# Editing a minibinder against a Uma2 family endonuclease

An arginine flanked by two valines sat on a β-strand of the target, a Uma2 family endonuclease from an unclassified Streptomyces. The minibinder modelled against it had 66 residues, with three strands followed by a helix.

Target sequence: MPASNAERSGPLEHQQFAVRMRNALEADARRATRDELQVEVETNVFFKPDKSSFLTPDFLVRRGLPGADAFADDTVLVGEVVSGPHNHRLDRRMYRYAEAGVPWYWQVELDPNKAWDVTAVRAYELFTVDQSGHTVKPLRPTAYVRVGEWEPGDLGIEFPEPFAMSVSWEDLAF

Starting binder sequence: MEIELLQISIELKNGKYSTFLVIVEVEKDGDLIQTKVEIKIPDVTKEDKKKVLQEAVNKALEEISQ

Folding the sequences together gives this model.
């Protein structure tokens, strides 16, 4: 069958990076003591039980057994790898994950002009507006709020949620 | 009158007493309205972060209502 849309992952380096991120996050997820977490790449996140609506993040973390489908209700983190100018397609994807209630959104920026080095990792937390007591209410009450940003250096990424993560830049380097 | 919450951003001002600069962006009838709120770290808890974000949104909604 022909390809159905232009929302495939970007350059091959995005896929290669997603695998490195999956490997690094999987090690930390295995150390988590209470949740059975799966770290996956190029896996559809289904927004409806009948699987008619989905997006495919570059990487994700979800609850569940290996081999189970990823539904948004069980997905705790989605990640997108970017390497070009900002575009509205990325904004629409981010909005869709927020609408679905995915608690964490990560953005990884690679620079194709610097040997695909990581230039930034950004962590966003879902925020839901309390609309009580207001006469004017937003139609879209959820948004992602950037709560972490890391750039390459000696220390790497340290972050406590959705599970304790400690990722070195060496683990992510090409 | 229709209002959409478009984006909430935090800009970090790093250091031992760094501040968050919270920017809330709301669209009202085609106009963009931004509200900026500064808070001091390190004493912000997860609950205080939510409170600050809510206050920033409330301020933006109040400005729209005027």
């Amino acid at each position: 069958m022909p390809a159905s849309n232009a929302e495939r992952s970007g350059p091959l380096e995005h896929q290669q990076f997603a695998v490195r991120m999956r490997n690094a996050l999987e090690a930390d997820a295995r150390r988590a003591t209470r949740d059975e977490l799966q770290v996956e790449v190029e896996t559809n996140v289904f927004f409806k039980p009948d699987k008619s609506s989905f997006l495919t993040p570059d990487f994700l973390v979800r609850r569940g057994l290996p081999g189970a489908d990823a539904f948004a209700d069980d997905t705790v983190l989605v990640g997108e790898v970017v390497s070009g100018p900002h575009n509205h397609r990325l904004d629409r994807r981010m909005y869709r994950y927020a609408e679905a209630g995915v608690p964490w959104y990560w953005q990884v920026e690679l620079d194709p002009n610097k040997a695909w080095d990581v230039t930034a990792v950004r962590a966003y937390e879902l925020f839901t507006v309390d609309q009580s007591g207001h006469t004017v209410k937003p139609l879209r009450p959820t948004a992602y709020v950037r709560v972490g940003e890391w750039e390459p250096g000696d220390l790497g990424i340290e972050f406590p949620e959705p599970f304790a993560m400690s990722v070195s830049w060496e683990d992510l380097a090409f | 009158m229709e209002i959409e919450l478009l984006q909430i951003s935090i800009e970090l001002k790093n250091g031992k007493y760094s501040t968050f600069l919270v920017i809330v962006e709301v669209e009202k009838d085609g106009d963009l309205i931004q509200t900026k709120v500064e808070i001091k770290i390190p004493d912000v808890t997860k609950e205080d972060k939510k409170k600050v974000l809510q206050e920033a949104v409330n301020k933006a909604l109040e400005e729209i209502s005027q």

Each design was made from the best one so far, called the parent. All structures and binding outcomes were computational predictions, and none was measured.

## Design 1: Q54H

Predicted affinity decreased with Q54H, which replaced a flexible amide on the binder's helix with an imidazole ring. Neither version could be placed reliably on the target, so contacts offered no explanation. The starting sequence remained the parent.

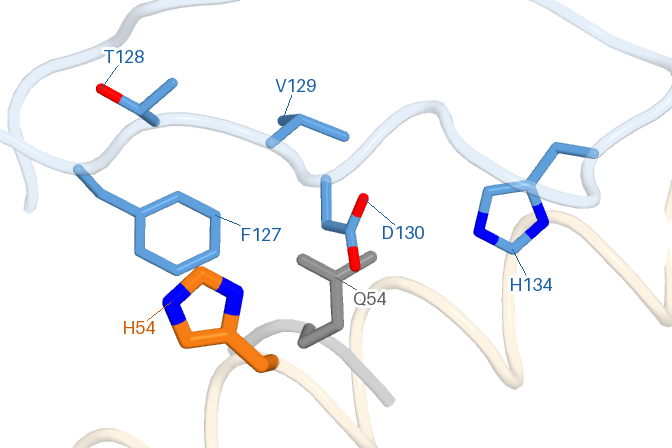
Q54H near target F127 and D130, with the old side chain gray, the new one orange and target residues blue. Only one of the repeated predictions is pictured each time, with dashes for its possible hydrogen bonds; the discussion ignores those that don't recur across predictions.

## Design 2: I41K

I41K, on the third strand, increased predicted affinity and was carried forward. The binder now had a credible pose, although the lysine made no consistent contact with the target. Trading a hydrophobic side chain for a charged one presumably acted indirectly, perhaps through the binder's own fold.

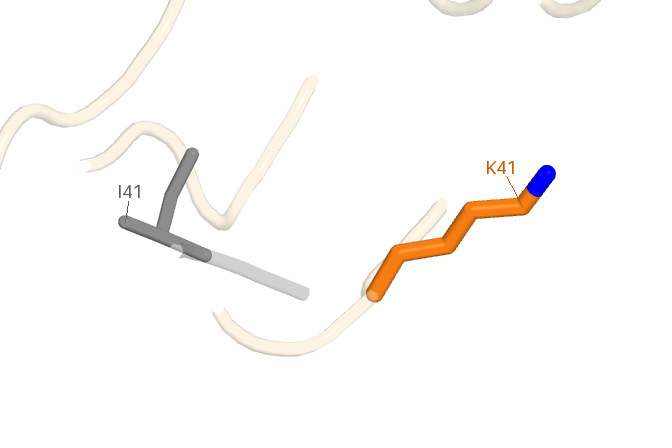
I41K, with the old binder laid onto the new pose and no target residue close enough to draw.

## Design 3: I10R

I10R lowered predicted affinity and was dropped. In the parent's first strand, I10 lay against target V145 and V147 and shared a backbone hydrogen bond with R146, the arginine between them. The edited binder had no reliable pose, plausibly because a long, charged side chain suited those valines poorly.

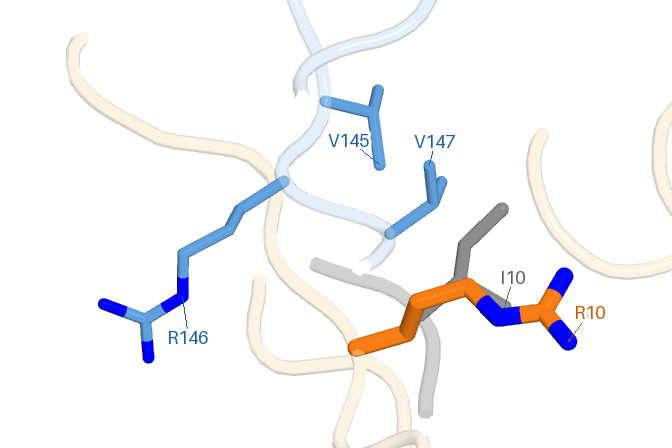
I10R beside target V145, R146 and V147.

## Design 4: I3L, Q7T, I10W and S65Y

Together, I3L, Q7T, I10W and S65Y decreased predicted affinity, and the parent stayed. Binder I3 and S65 had touched target V136, while the backbone of I3 bonded to target K137 and L139. The pose now became uncertain. Tryptophan may have crowded the valines opposite binder position 10, but no edit was isolated.

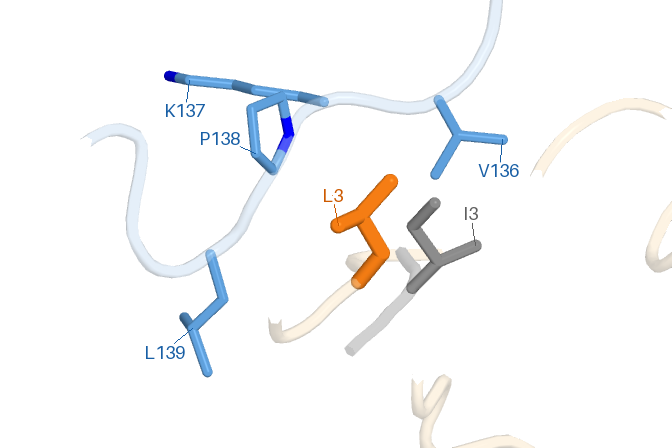
I3L beside target V136, K137, P138 and L139.

## Design 5: E2D

E2D left predicted affinity essentially unchanged and was not kept. The first-strand glutamate had only grazed target K137 and L139, whereas the shorter aspartate rested against L139. Keeping the same charge at this peripheral position apparently made the swap unimportant.

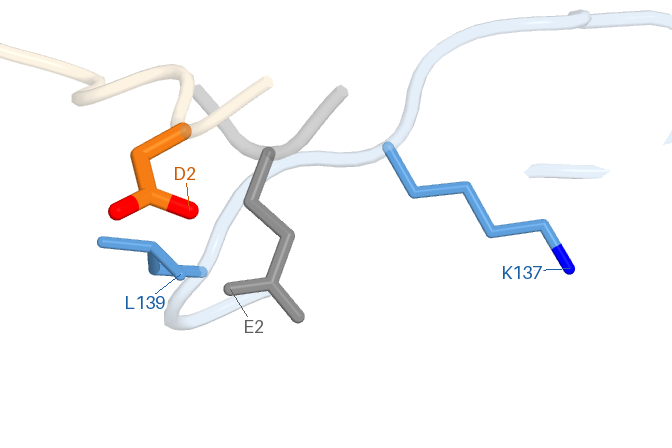
E2D near target K137 and L139.

## Design 6: I8L

Predicted affinity increased greatly with I8L, giving a new parent. Both first-strand residues touched target V145 and formed a backbone hydrogen bond with target R146. Elsewhere, binder Y17 lost a hydrogen bond to target E161, so the contacts did not explain the gain. Leucine branches farther from the backbone than isoleucine and may have fitted more comfortably.

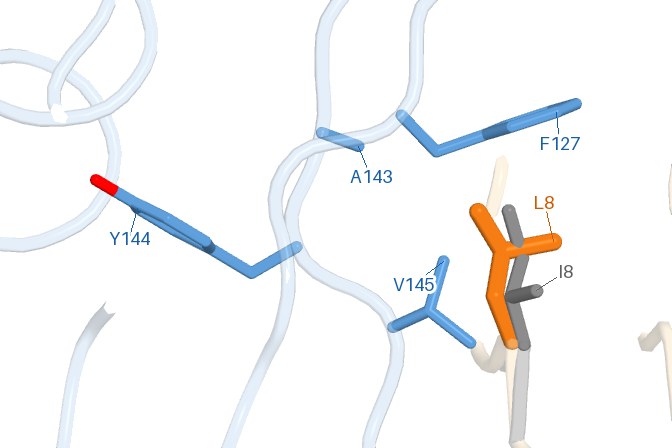
I8L among target F127, A143, Y144 and V145.

## Design 7: K46V

With K46V on the helix, predicted affinity held steady, and the parent was retained. Lysine and valine both leaned against target E161. The lysine had formed no salt bridge there, which may be why its charge was dispensable.

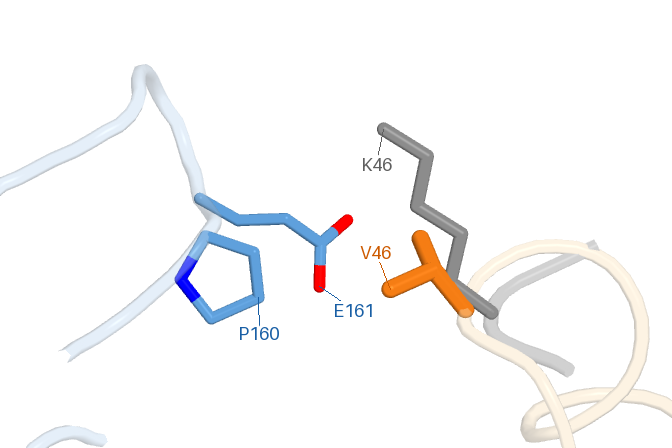
K46V beside target P160 and E161.

## Design 8: L61F

L61F made no appreciable difference to predicted affinity and was set aside. On the helix, leucine had reached only target H134, while phenylalanine also covered V129, V136 and P138. Binder M1 gained a backbone hydrogen bond to target K137 too. The patch accommodated a ring, but broader contact alone did not improve the prediction.

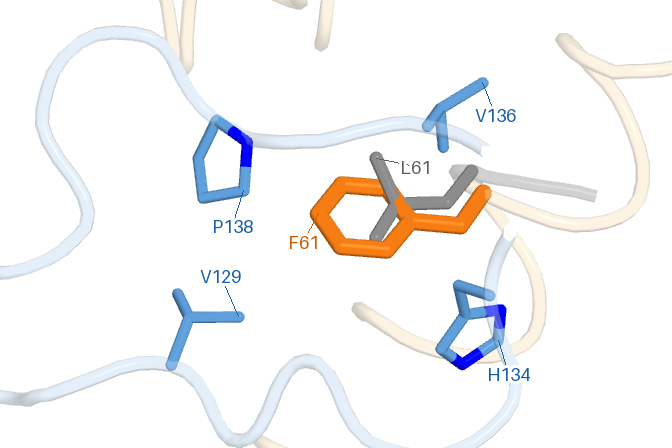
L61F among target V129, H134, V136 and P138.

## Design 9: E4Y, K46E, L53I and Q54K

E4Y, K46E, L53I and Q54K sharply decreased predicted affinity and were discarded. In the parent, E4 formed a salt bridge with target R140, L53 lay against target F127 and V145, and Q54 hydrogen-bonded to the backbone of target D130. No dependable pose survived. Removing the salt bridge or placing an acid beside target E161 could each have contributed.

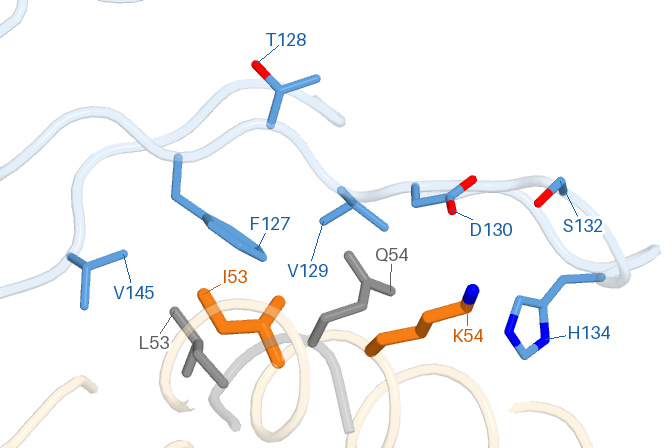
Q54K and L53I, laid onto the parent's pose, near target F127, D130 and V145.

## Design 10: E4G, L5K, L12R and L53S

Predicted affinity fell steeply with E4G, L5K, L12R and L53S, so the parent stood. Binder L5 had contacted target P138, L12 had met target F159, and L53 had covered target F127 and V145. Making all these leucines polar or charged, while removing the acid facing target R140, probably explained why the binder could no longer be placed reliably.

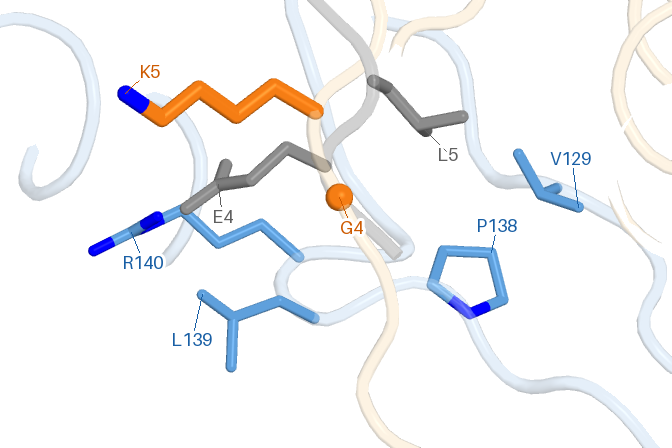
L5K and E4G, laid onto the parent's pose, near target V129, P138, L139 and R140.

## Design 11: Q7E, T35V, K46V and L61F

Q7E, T35V, K46V and L61F increased predicted affinity, and all were carried forward. Where binder Q7 had lacked a stable partner, E7 formed a salt bridge with target R146. F61 again spread across the patch around target V136, binder M1 gained its backbone bond to target K137, and binder I3 reached target P138.

K46V and L61F had each been neutral alone, making the salt bridge an attractive explanation. Still, a combined effect could not be excluded, nor could T35V, despite its lack of steady target contact.

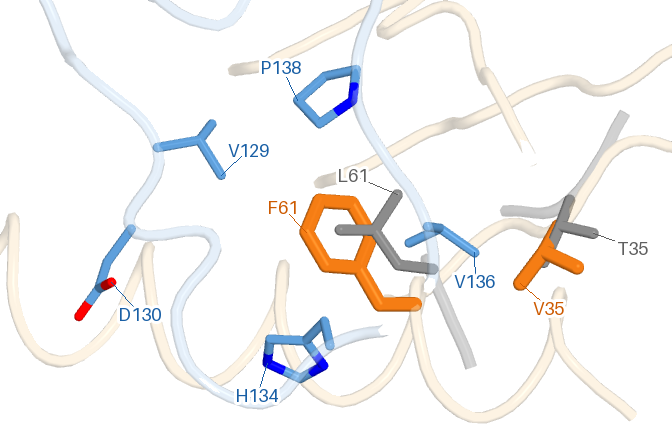
L61F and T35V, with target V129, H134, V136 and P138.

## Design 12: I10F, V46E, K50E and Q54K

A large decrease in predicted affinity followed I10F, V46E, K50E and Q54K, and none was kept. Binder K50 had formed a salt bridge with target E125 and a hydrogen bond to the backbone of target L126. The pose was now unresolved. Repulsion between the new helix glutamates and target E125 and E161 was plausible, though the edits also altered side chains facing target V147 and D130.

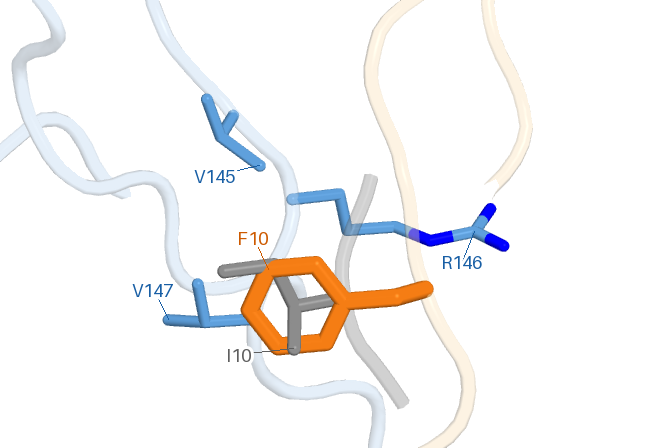
I10F beside target V145, R146 and V147.

## Design 13: L5F

Predicted affinity was about the same after L5F, leaving the parent in place. The first-strand ring kept leucine's contact with target P138 and added V129. However, binder V57 lost touch with target V129, and binder E2 with target L139, so gains and losses may have cancelled.

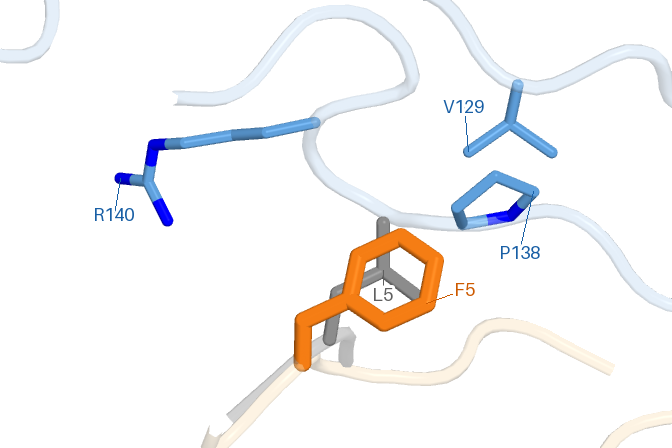
L5F near target V129, P138 and R140.

## Design 14: L5A, L8S, Q54F and V57G

L5A, L8S, Q54F and V57G decreased predicted affinity markedly and were rejected. Binder L5, L8 and V57 had covered target P138, V145 and V129, respectively. Shrinking them removed hydrophobic surface, phenylalanine could not supply glutamine's hydrogen bond, and glycine tends to destabilize helices. Any of these might explain why no convincing pose emerged.

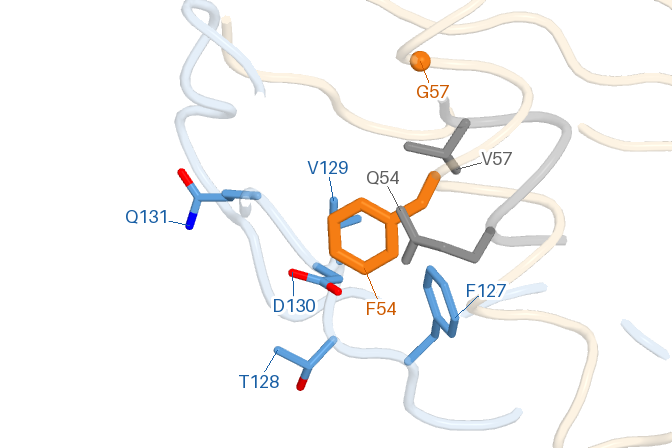
Q54F and V57G, laid onto the parent's pose, near target F127, V129 and D130.

## Design 15: V26G, E55K and N58S

Predicted affinity rose with V26G, E55K and N58S, and this design became the parent. Binder positions 26, on the second strand, and 55, on the helix, had no lasting target contact before or after. N58 had hydrogen-bonded to target H134, whereas serine only brushed H134 and D130.

Elsewhere, binder E4, L5 and F61 gained contacts with target L139, V129 and Q131, respectively, while binder K50 lost its hydrogen bond to target L126. The interface may have settled differently, but no single edit could be credited.

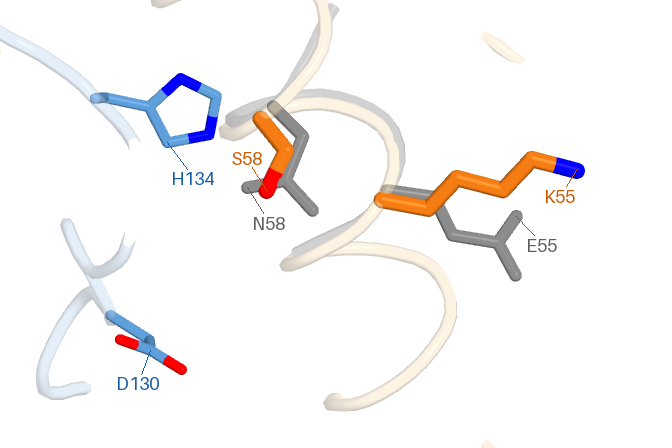
N58S and E55K, with target D130 and H134.

## Design 16: E7P

E7P caused a large decrease in predicted affinity and was dropped. The salt bridge to target R146 disappeared, and helix contacts shifted around target F127 and V129. Earlier parents had managed without that bridge, so proline, which constrains the backbone and lacks an amide hydrogen, may also have strained the first strand.

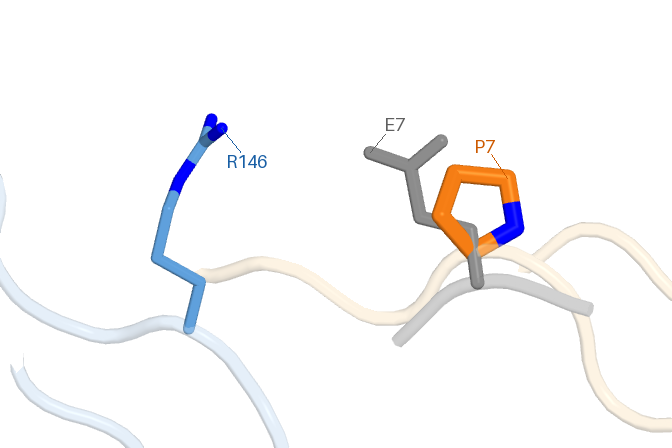
E7P beside target R146.

## Design 17: L8R, I10L and L12Y

With L8R, I10L and L12Y, predicted affinity dropped far below that of the parent, which was retained. The original first-strand side chains had met target V145, V147 and F159, and their replacements gave no trustworthy pose. Arginine's charge beside target V145 was a likely problem, although it was not tested alone.

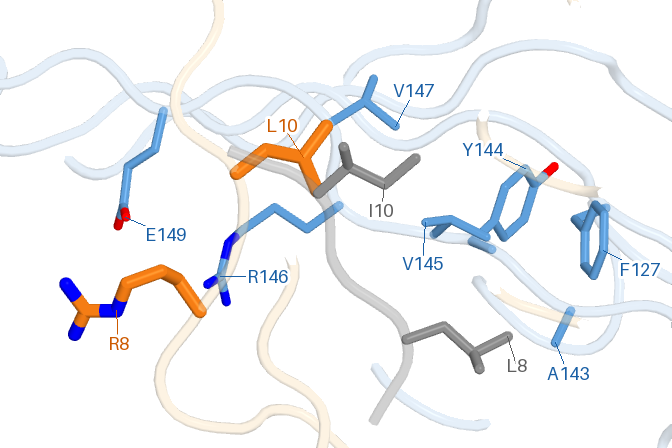
L8R and I10L, laid onto the parent's pose, near target F127, V145, R146 and V147.

## Design 18: I3T, E7Q, L8I and Q54K

I3T, E7Q, L8I and Q54K strongly decreased predicted affinity and were not adopted. Binder T3 kept its backbone bonds but lost target P138, and Q7 lacked the salt bridge to target R146. Binder I8 gained target F127 but lost the backbone bond to R146, while K54 still touched F127 without bonding to target D130. The losses may have added up, and they included reversing the favorable I8L edit.

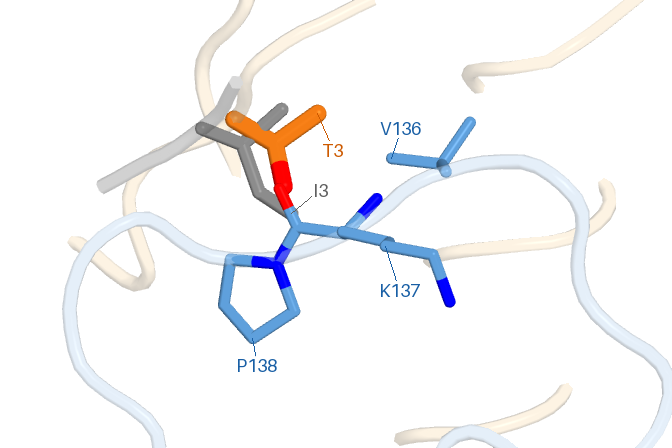
I3T beside target V136, K137 and P138.

## What the predictions favored for this target

Design 15 was the best overall, with a large increase in predicted affinity over the start. It carried Q7E, I8L, V26G, T35V, I41K, K46V, E55K, N58S and L61F.

Final binder sequence: MEIELLELSIELKNGKYSTFLVIVEGEKDGDLIQVKVEIKKPDVTVEDKKKVLQKAVSKAFEEISQ

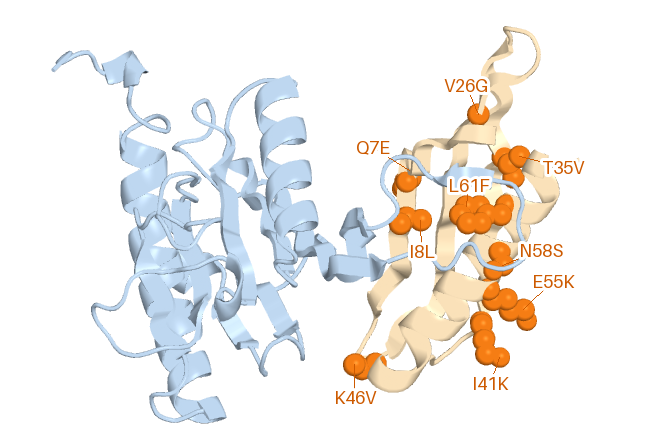
The final complex, with the target pale blue, the binder pale orange and side chains that differ from the start as orange spheres.

The predictions favored a first strand that paired with the target's backbone, through binder M1 and I3 at target K137 and L139, and binder L8 and I10 at target R146. Hydrophobic side chains suited binder positions 3, 5, 8, 10 and 12, with leucine clearly preferred to isoleucine at 8. Glutamates at 4 and 7 complemented target R140 and R146.

On the helix, binder K49 and K50 met the acidic patch of target E125 and E161. Hydrophobic L53, V57 and F61 covered the surface around target F127, V129 and V136, and binder Q54 offered an amide to the backbone of target D130. Away from the interface, lysine was favored over isoleucine at binder position 41.

The predictions disfavored proline at binder position 7 and arginine at 10. Less certainly, because the evidence came mostly from grouped edits, they also argued against shrinking or charging the hydrophobic contacts, replacing Q54, and placing acids at binder positions 46 and 50.